Side-chain replacements in a minibinder for a Streptomyces ABM domain

The target was an ABM domain-containing protein from Streptomyces.

Target sequence: MESVVVISTLRLREDRADEARKVIESLVARTHEDAGCLTFAAHEDAADPLTMVLVERWASQQAVDEHSQAPYLAEAMGRVGELLAAEPEIRFLNPLGYGTADKATLR

Starting binder sequence: SKRRLTPEERREAKEFFRRKYRELRELEERFKREGDEEGALEAINIIGQFYILEARIRNVDDALNRVRELEEAKEELERR

In silico complex, binder last:
């Protein structure tokens, strides 16, 4: 059974970045309480501290759907939205299956 | 079954969502000025739901149904 993979990219406003980081830090902590959350990991682009990338793995489509409908997520996204320089970029990914399965699958 | 939006439909949807964000942020600010913390939080939550919907749009019917639900919630909040 394959995990569901999501990549979210947030472009922080320079003048509001610390505030945005606090919102995302709280979102990460809350999201880790969900049993269906396998990975929810905030990263900073190595060359650009105003670009944050969340790498997400979910146990099932149902787990993603529950997260997507959760009030805690709606509140976090509503609070962070004005702190961003552009709209959030959220990508739900399908594996293409290229190469060796062990190295091509996010488990 | 779901179908993808065309590029033109995605552009129009993006413009629509940007307008909703602006209107809802104005509501949030109005509630803050009135000292209505509950109203401001509700506006914040509706904004968040619009962001989530924008990210999840996979077909026209799904998008239209959910947009209608969120617009109704916004209108109810506006009458408060």
């Amino acid at each position: 059974m394959e995990s569901v993979v999501v990549i979210s990219t947030l472009r922080l406003r320079e003048d509001r970045a610390d505030e945005a980081r606090k919102v995302i830090e709280s979102l990460v902590a809350r999201t880790h309480e969900d049993a269906g959350c396998l990975t929810f990991a905030a990263h900073e682009d190595a060359a650009d501290p105003l670009t944050m990338v969340l790498v997400e793995r979910w146990a099932s489509q149902q787990a993603v759907d529950e997260h997507s409908q959760a009030p805690y997520l709606a509140e976090a996204m509503g609070r962070v939205g004005e702190l961003l320089a552009a709209e959030p970029e959220i990508r739900f990914l399908n594996p293409l299956g290229y190469g060796t399965a062990d190295k091509a699958t996010l488990r | 079954s779901k179908r993808r939006l065309t590029p033109e439909e995605r552009r129009e949807a993006k413009e629509f969502f940007r307008r909703k964000y602006r209107e809802l942020r104005e509501l949030e600010e109005r509630f803050k000025r009135e000292g209505d913390e509950e109203g401001a939080l509700e506006a914040i939550n509706i904004i968040g739901q619009f962001y989530i919907l924008e990210a999840r749009i996979r077909n026209v019917d799904d998008a239209l149904n959910r947009v209608r639900e969120l617009e109704e919630a916004k209108e109810e909040l506006e009458r408060r």

All structures and binding effects described here were predicted by computation, not measured in a laboratory.

1. The first mutant carried L41F, in the binder's second helix, where Leu41 lay against target Glu75. It ranked level with the starting design, which remained the reference, the best design so far. Phenylalanine met the same glutamate, so its extra bulk apparently added little.

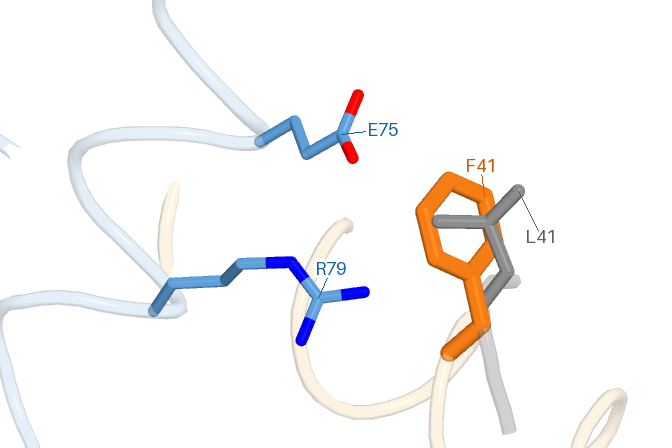
L41F beside target Glu75 and Arg79, with the old side chain gray, the new one orange and target residues blue. Dashes in these pictures mark polar contacts in a single prediction; some don't hold up in repeat predictions, and the text doesn't count them.

2. L41Q+Y51F altered that leucine and Tyr51, farther along the helix, which contacted target Met77, Gly81 and Pro88. The calculation had no real preference, and the reference stood. Gln41 added a hydrogen bond to target Arg79, while Phe51 kept the tyrosine's partners; any separate effects could have cancelled.

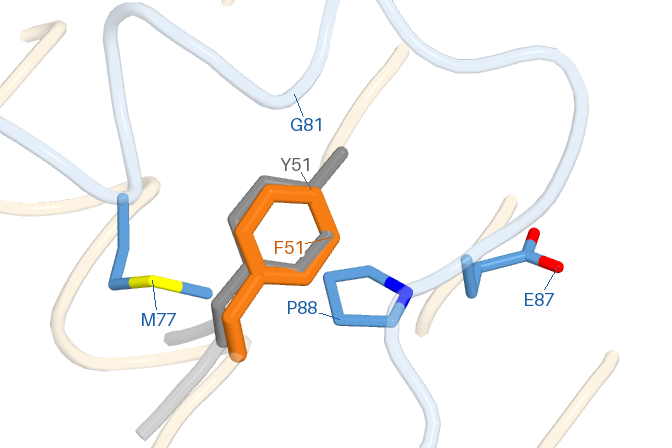
Y51F with target Met77, Gly81, Glu87 and Pro88.

3. K14P+Y51S replaced the same tyrosine along with Lys14, a first-helix residue that grazed target Glu87. This mutant ranked lower and was dropped. Its placement on the target was uncertain. Proline may have disturbed the helix, or serine may have left too little packing surface.

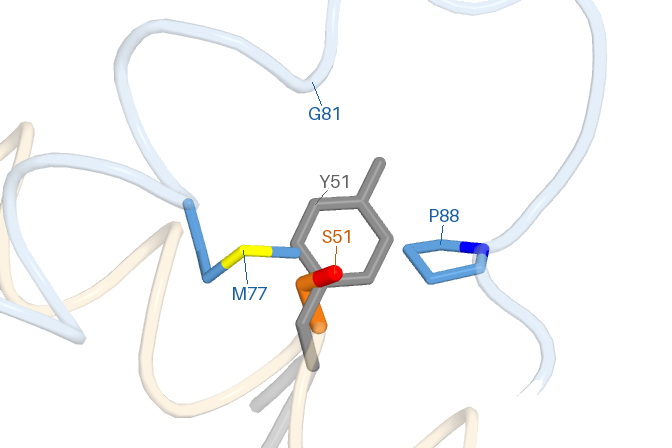
Y51S with target Met77, Gly81 and Pro88.

4. I44G removed a second-helix side chain that rested on target Glu75, Gly78 and Arg79. Predicted binding was about unchanged, and the reference was retained. Glycine only brushed target Ala74 and Gly78, and binder Arg25 lost its bonds to target Gly78 and Glu82. The contacts did not explain why these losses were tolerated.

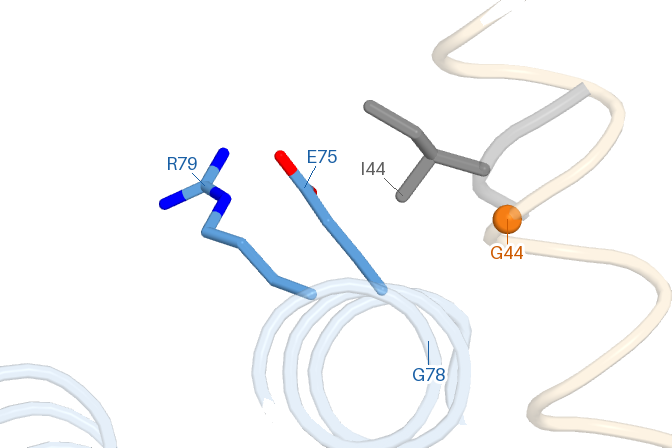
I44G with target Glu75, Gly78 and Arg79.

5. Y51H put a smaller, more polar ring in place of the tyrosine adjoining target Met77, Gly81 and Pro88. The mutant ranked alongside the reference and did not displace it. Histidine held only Pro88, suggesting that partial coverage of this patch sufficed in the starting design.

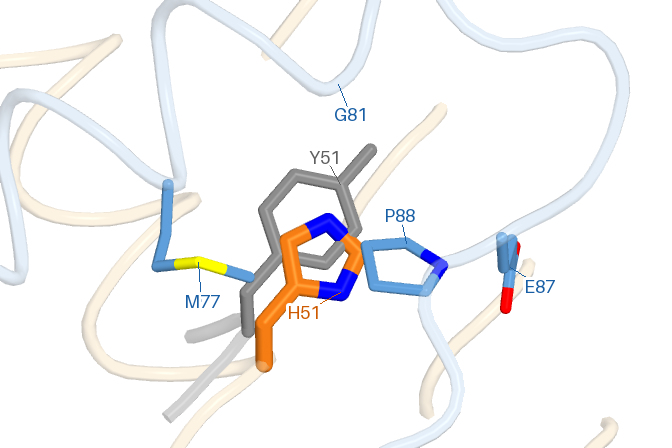
Y51H with target Met77, Gly81, Glu87 and Pro88.

6. In the second helix, R56K replaced an arginine that formed a salt bridge with target Asp65 and leaned on Phe92. By the model, binding was about as likely as before, so the reference stayed. Lysine kept the Phe92 contact but lost the bridge, which therefore seemed dispensable.

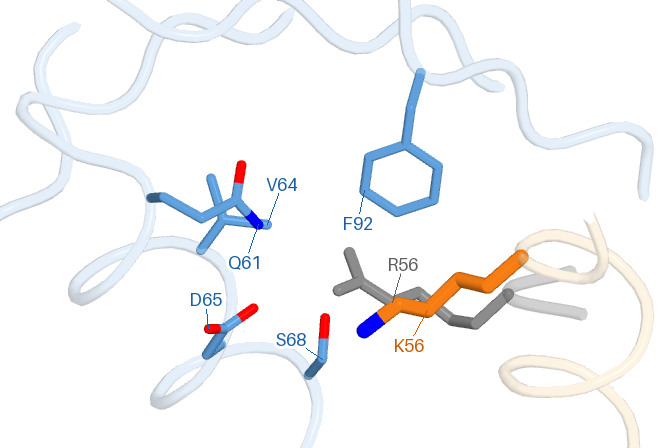
R56K with target Gln61, Val64, Asp65, Ser68 and Phe92.

7. N45M exchanged a second-helix asparagine that touched target Glu75 and hydrogen-bonded to its backbone. The replacement was predicted to stabilize the complex, and this mutant became the reference. Methionine reached target Pro71 and Ala74 as well as Glu75, and this broader nonpolar contact probably outweighed the lost hydrogen bond. Elsewhere, binder Arg56 gained a hydrogen bond to target Ser68, and binder Arg25 lost its salt bridge to target Glu82.

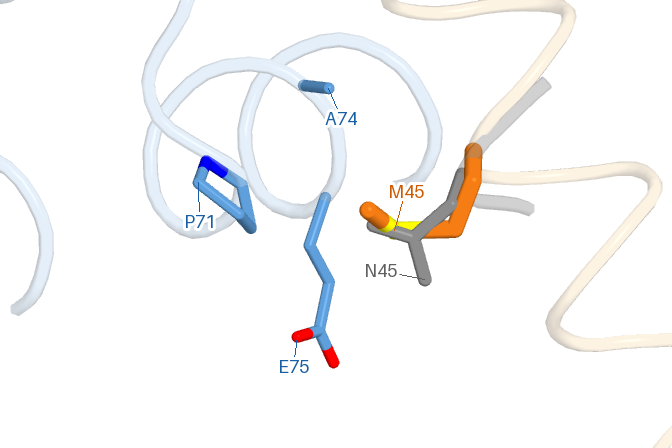
N45M with target Pro71, Ala74 and Glu75.

8. I47Q+Y51L changed second-helix Ile47, which lay over target Gly78, and the tyrosine covering target Met77, Gly81 and Pro88. The pair was inferior by the score and was discarded. Gln47 made only glancing contact, Leu51 missed Gly81, and binder Arg25 traded its hydrogen bond to Gly78 for the bridge to target Glu82. Poorer packing was a plausible cause, though neither replacement was isolated.

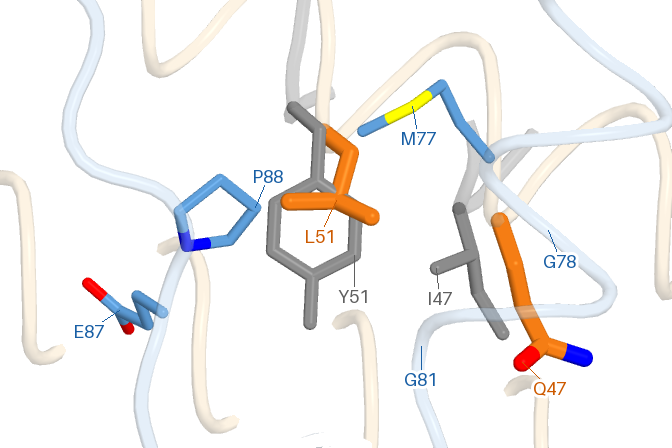
I47Q+Y51L with target Met77, Gly78, Gly81, Glu87 and Pro88.

9. I47T+E54R again replaced the isoleucine over target Gly78, this time with Glu54, whose negative charge sat on the same helix close to that of target Glu87. The mutant ranked higher and was carried forward as the reference. Thr47 still met Gly78, and Arg54 formed a salt bridge with Glu87. Turning repulsion into attraction was a likely benefit, but this comparison alone could not apportion credit.

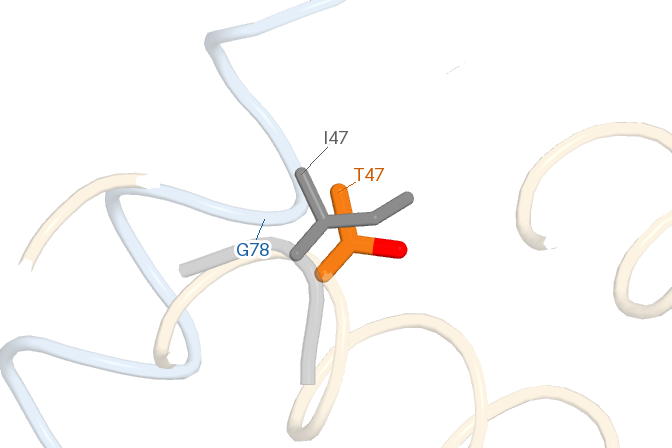
I47T with target Gly78.

10. N59E introduced a charge at a binder loop position that had no consistent target partner. The calculation disfavored it, leaving the reference in place. Glu59 lay against target Phe92, perhaps at a cost, since an aromatic ring poorly replaces the water around a carboxylate.

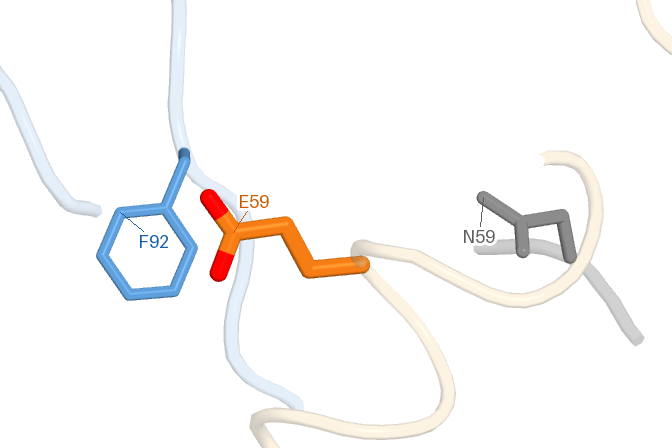
N59E with target Phe92, the old binder overlaid on the new pose.

11. I44L+G48W altered the isoleucine on target Gly78 and Arg79 and, one helical turn away, a glycine that skimmed target Ala74, Met77 and Gly78. The mutant was far less likely to bind, by the model, and was rejected. Leu44 touched only Gly78, while Trp48 met target Met77 and Pro88. The binder shifted, gaining some contacts but losing those from its Tyr21, Arg25 and Met45 to target Glu87, Glu82 and Glu75, respectively. Crowding by tryptophan was plausible, but it was not tested alone.

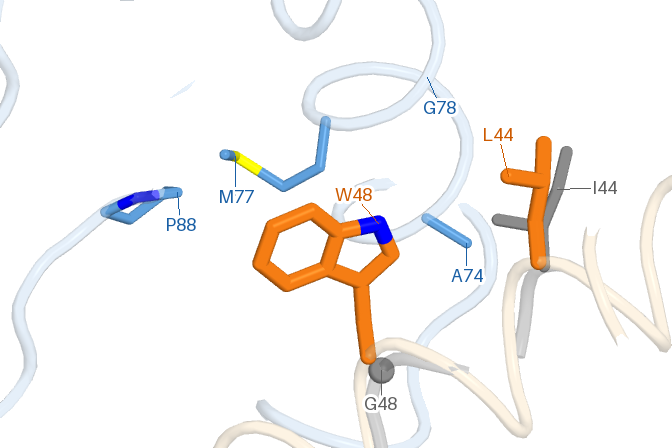
I44L+G48W with target Ala74, Met77, Gly78 and Pro88, the old binder overlaid on the new pose.

12. I44Y replaced only the isoleucine facing target Glu75, Gly78 and Arg79. It ranked far lower and was not kept. No reliable binding arrangement emerged. Because glycine had been tolerated here, the likely problem was too little room for an aromatic ring against the target helix.

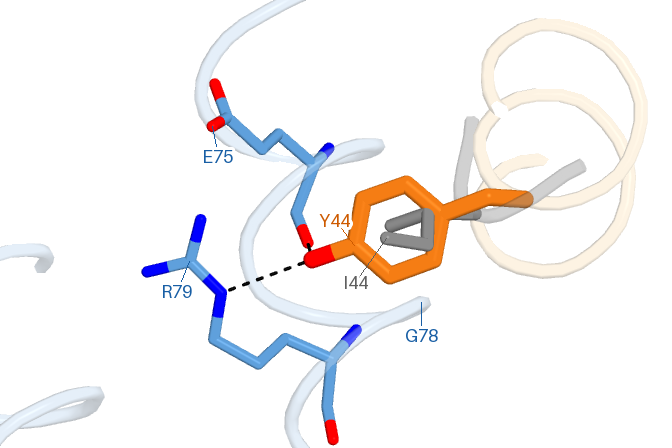
I44Y with target Glu75, Gly78 and Arg79.

13. R18E reversed the charge of a first-helix residue in marginal contact with target Glu87. The mutant was comparable by the score, and the reference held. Glu18 found no lasting partner, while binder Tyr21, Tyr51 and Arg54 made additional contacts with Glu87. Position 18 appeared peripheral.

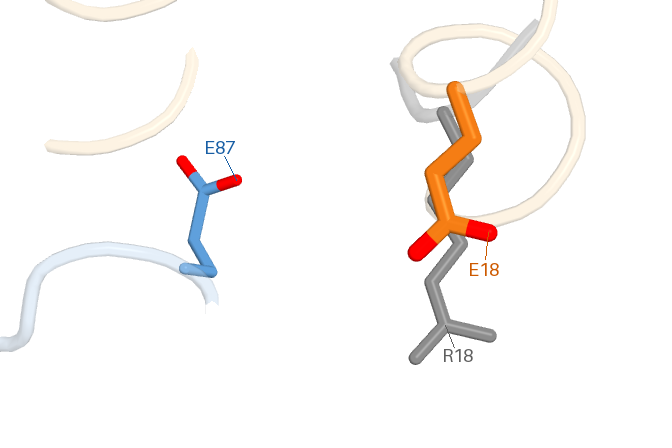
R18E with target Glu87.

14. Y51F, now alone, removed the hydroxyl from the ring on target Met77, Gly81 and Pro88. It was predicted to destabilize the complex, so tyrosine stayed. Phenylalanine kept all these partners, leaving the decline unexplained by contacts. The neutral result in mutant 2 had involved a different background and an accompanying replacement.

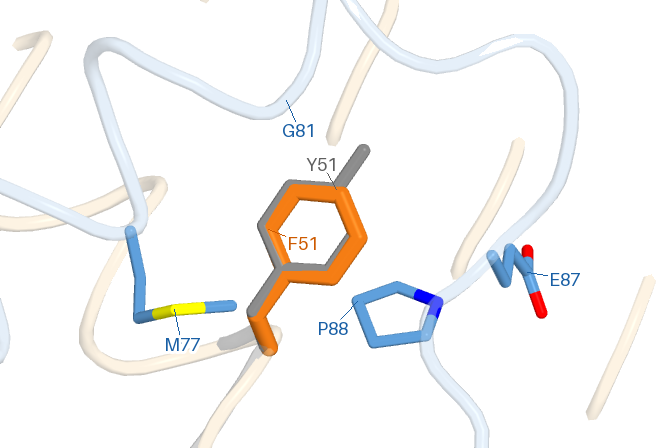
Y51F with target Met77, Gly81, Glu87 and Pro88.

15. T47I returned isoleucine to the position where threonine contacted target Gly78. The calculation strongly favored this mutant, which became the reference. Ile47 itself hardly reached Gly78. Binder Tyr51 gained contact with target Glu87, and binder Ala55 with target Phe92, although other contacts disappeared. Isoleucine suits a helix better than threonine and may have helped indirectly. Since this design differed from mutant 7 only by E54R, the charge reversal could now be credited with a predicted gain.

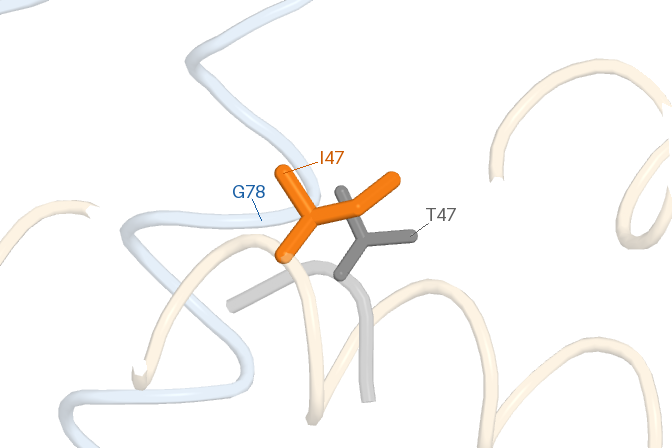
T47I with target Gly78.

16. Y21V+I52S shortened first-helix Tyr21, which touched target Glu87, and second-helix Ile52, which rested on target Ser68 and Leu73. The mutant was far inferior by the score and was set aside. Val21 lost steady contact with the target, Ser52 only brushed its partners, and the contacts just gained by binder Tyr51 and Ala55 vanished. Lost packing was the likely cause, with each replacement's share unknown.

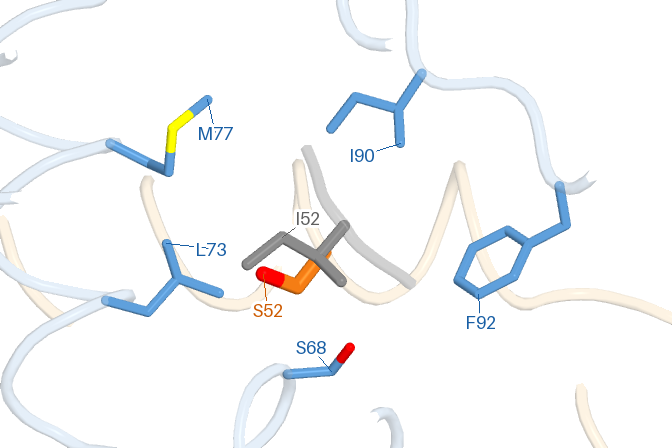
I52S with target Ser68, Leu73, Met77, Ile90 and Phe92.

17. R25L replaced the first-helix arginine that lay along target Glu82 and hydrogen-bonded to the backbone of Gly78. Binding became much less likely, by the model, and the reference was kept. Leucine still touched Glu82 but supplied neither a hydrogen bond nor a positive charge. Charge near this acidic site may have mattered, since mutant 4 had kept the arginine and tolerated losing its specific bonds.

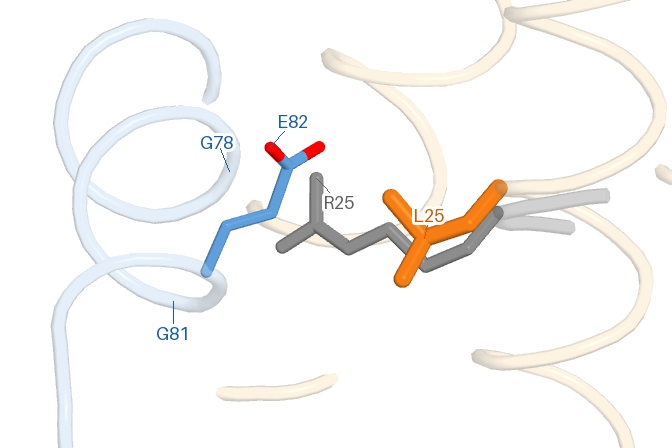
R25L with target Gly78, Gly81 and Glu82.

The best design was mutant 15, which differed from the start by N45M+E54R. It ranked far higher than the starting design, and its interface was predicted with confidence.

Final binder sequence: SKRRLTPEERREAKEFFRRKYRELRELEERFKREGDEEGALEAIMIIGQFYILRARIRNVDDALNRVRELEEAKEELERR

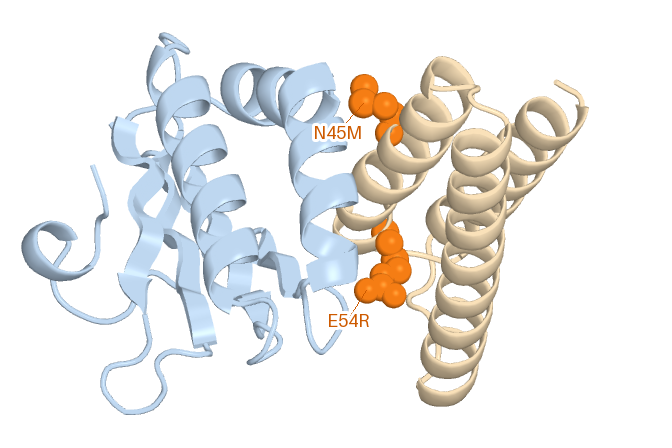
The whole final complex, with the target pale blue, the binder pale orange and the side chains changed from the start as orange spheres.

For this target, the predictions favored a binder helix that combined nonpolar packing with complementary charge. They preferred methionine at binder position 45, against target Pro71, Ala74 and Glu75, and arginine at 54 and 25, facing target Glu87 and Glu82. Isoleucine was strongly preferred to threonine at 47, despite little direct contact. Tyrosine did best at 51, over target Met77, Gly81 and Pro88, although histidine was tolerated early. Evidence for binder Tyr21 and Ile52 came only from their joint replacement, and binder Ala55 and Arg56 completed the interface around target Ile90, Phe92 and Asp65. Binder positions 18, 41 and 56 accepted the alternatives tried.

The calculations argued against glutamate at binder positions 54 and 59, leucine at 25, and shrinking 21 and 52 together. They also disfavored a bulky ring at 44, and possibly at 48, where the binder passed close to target Gly78.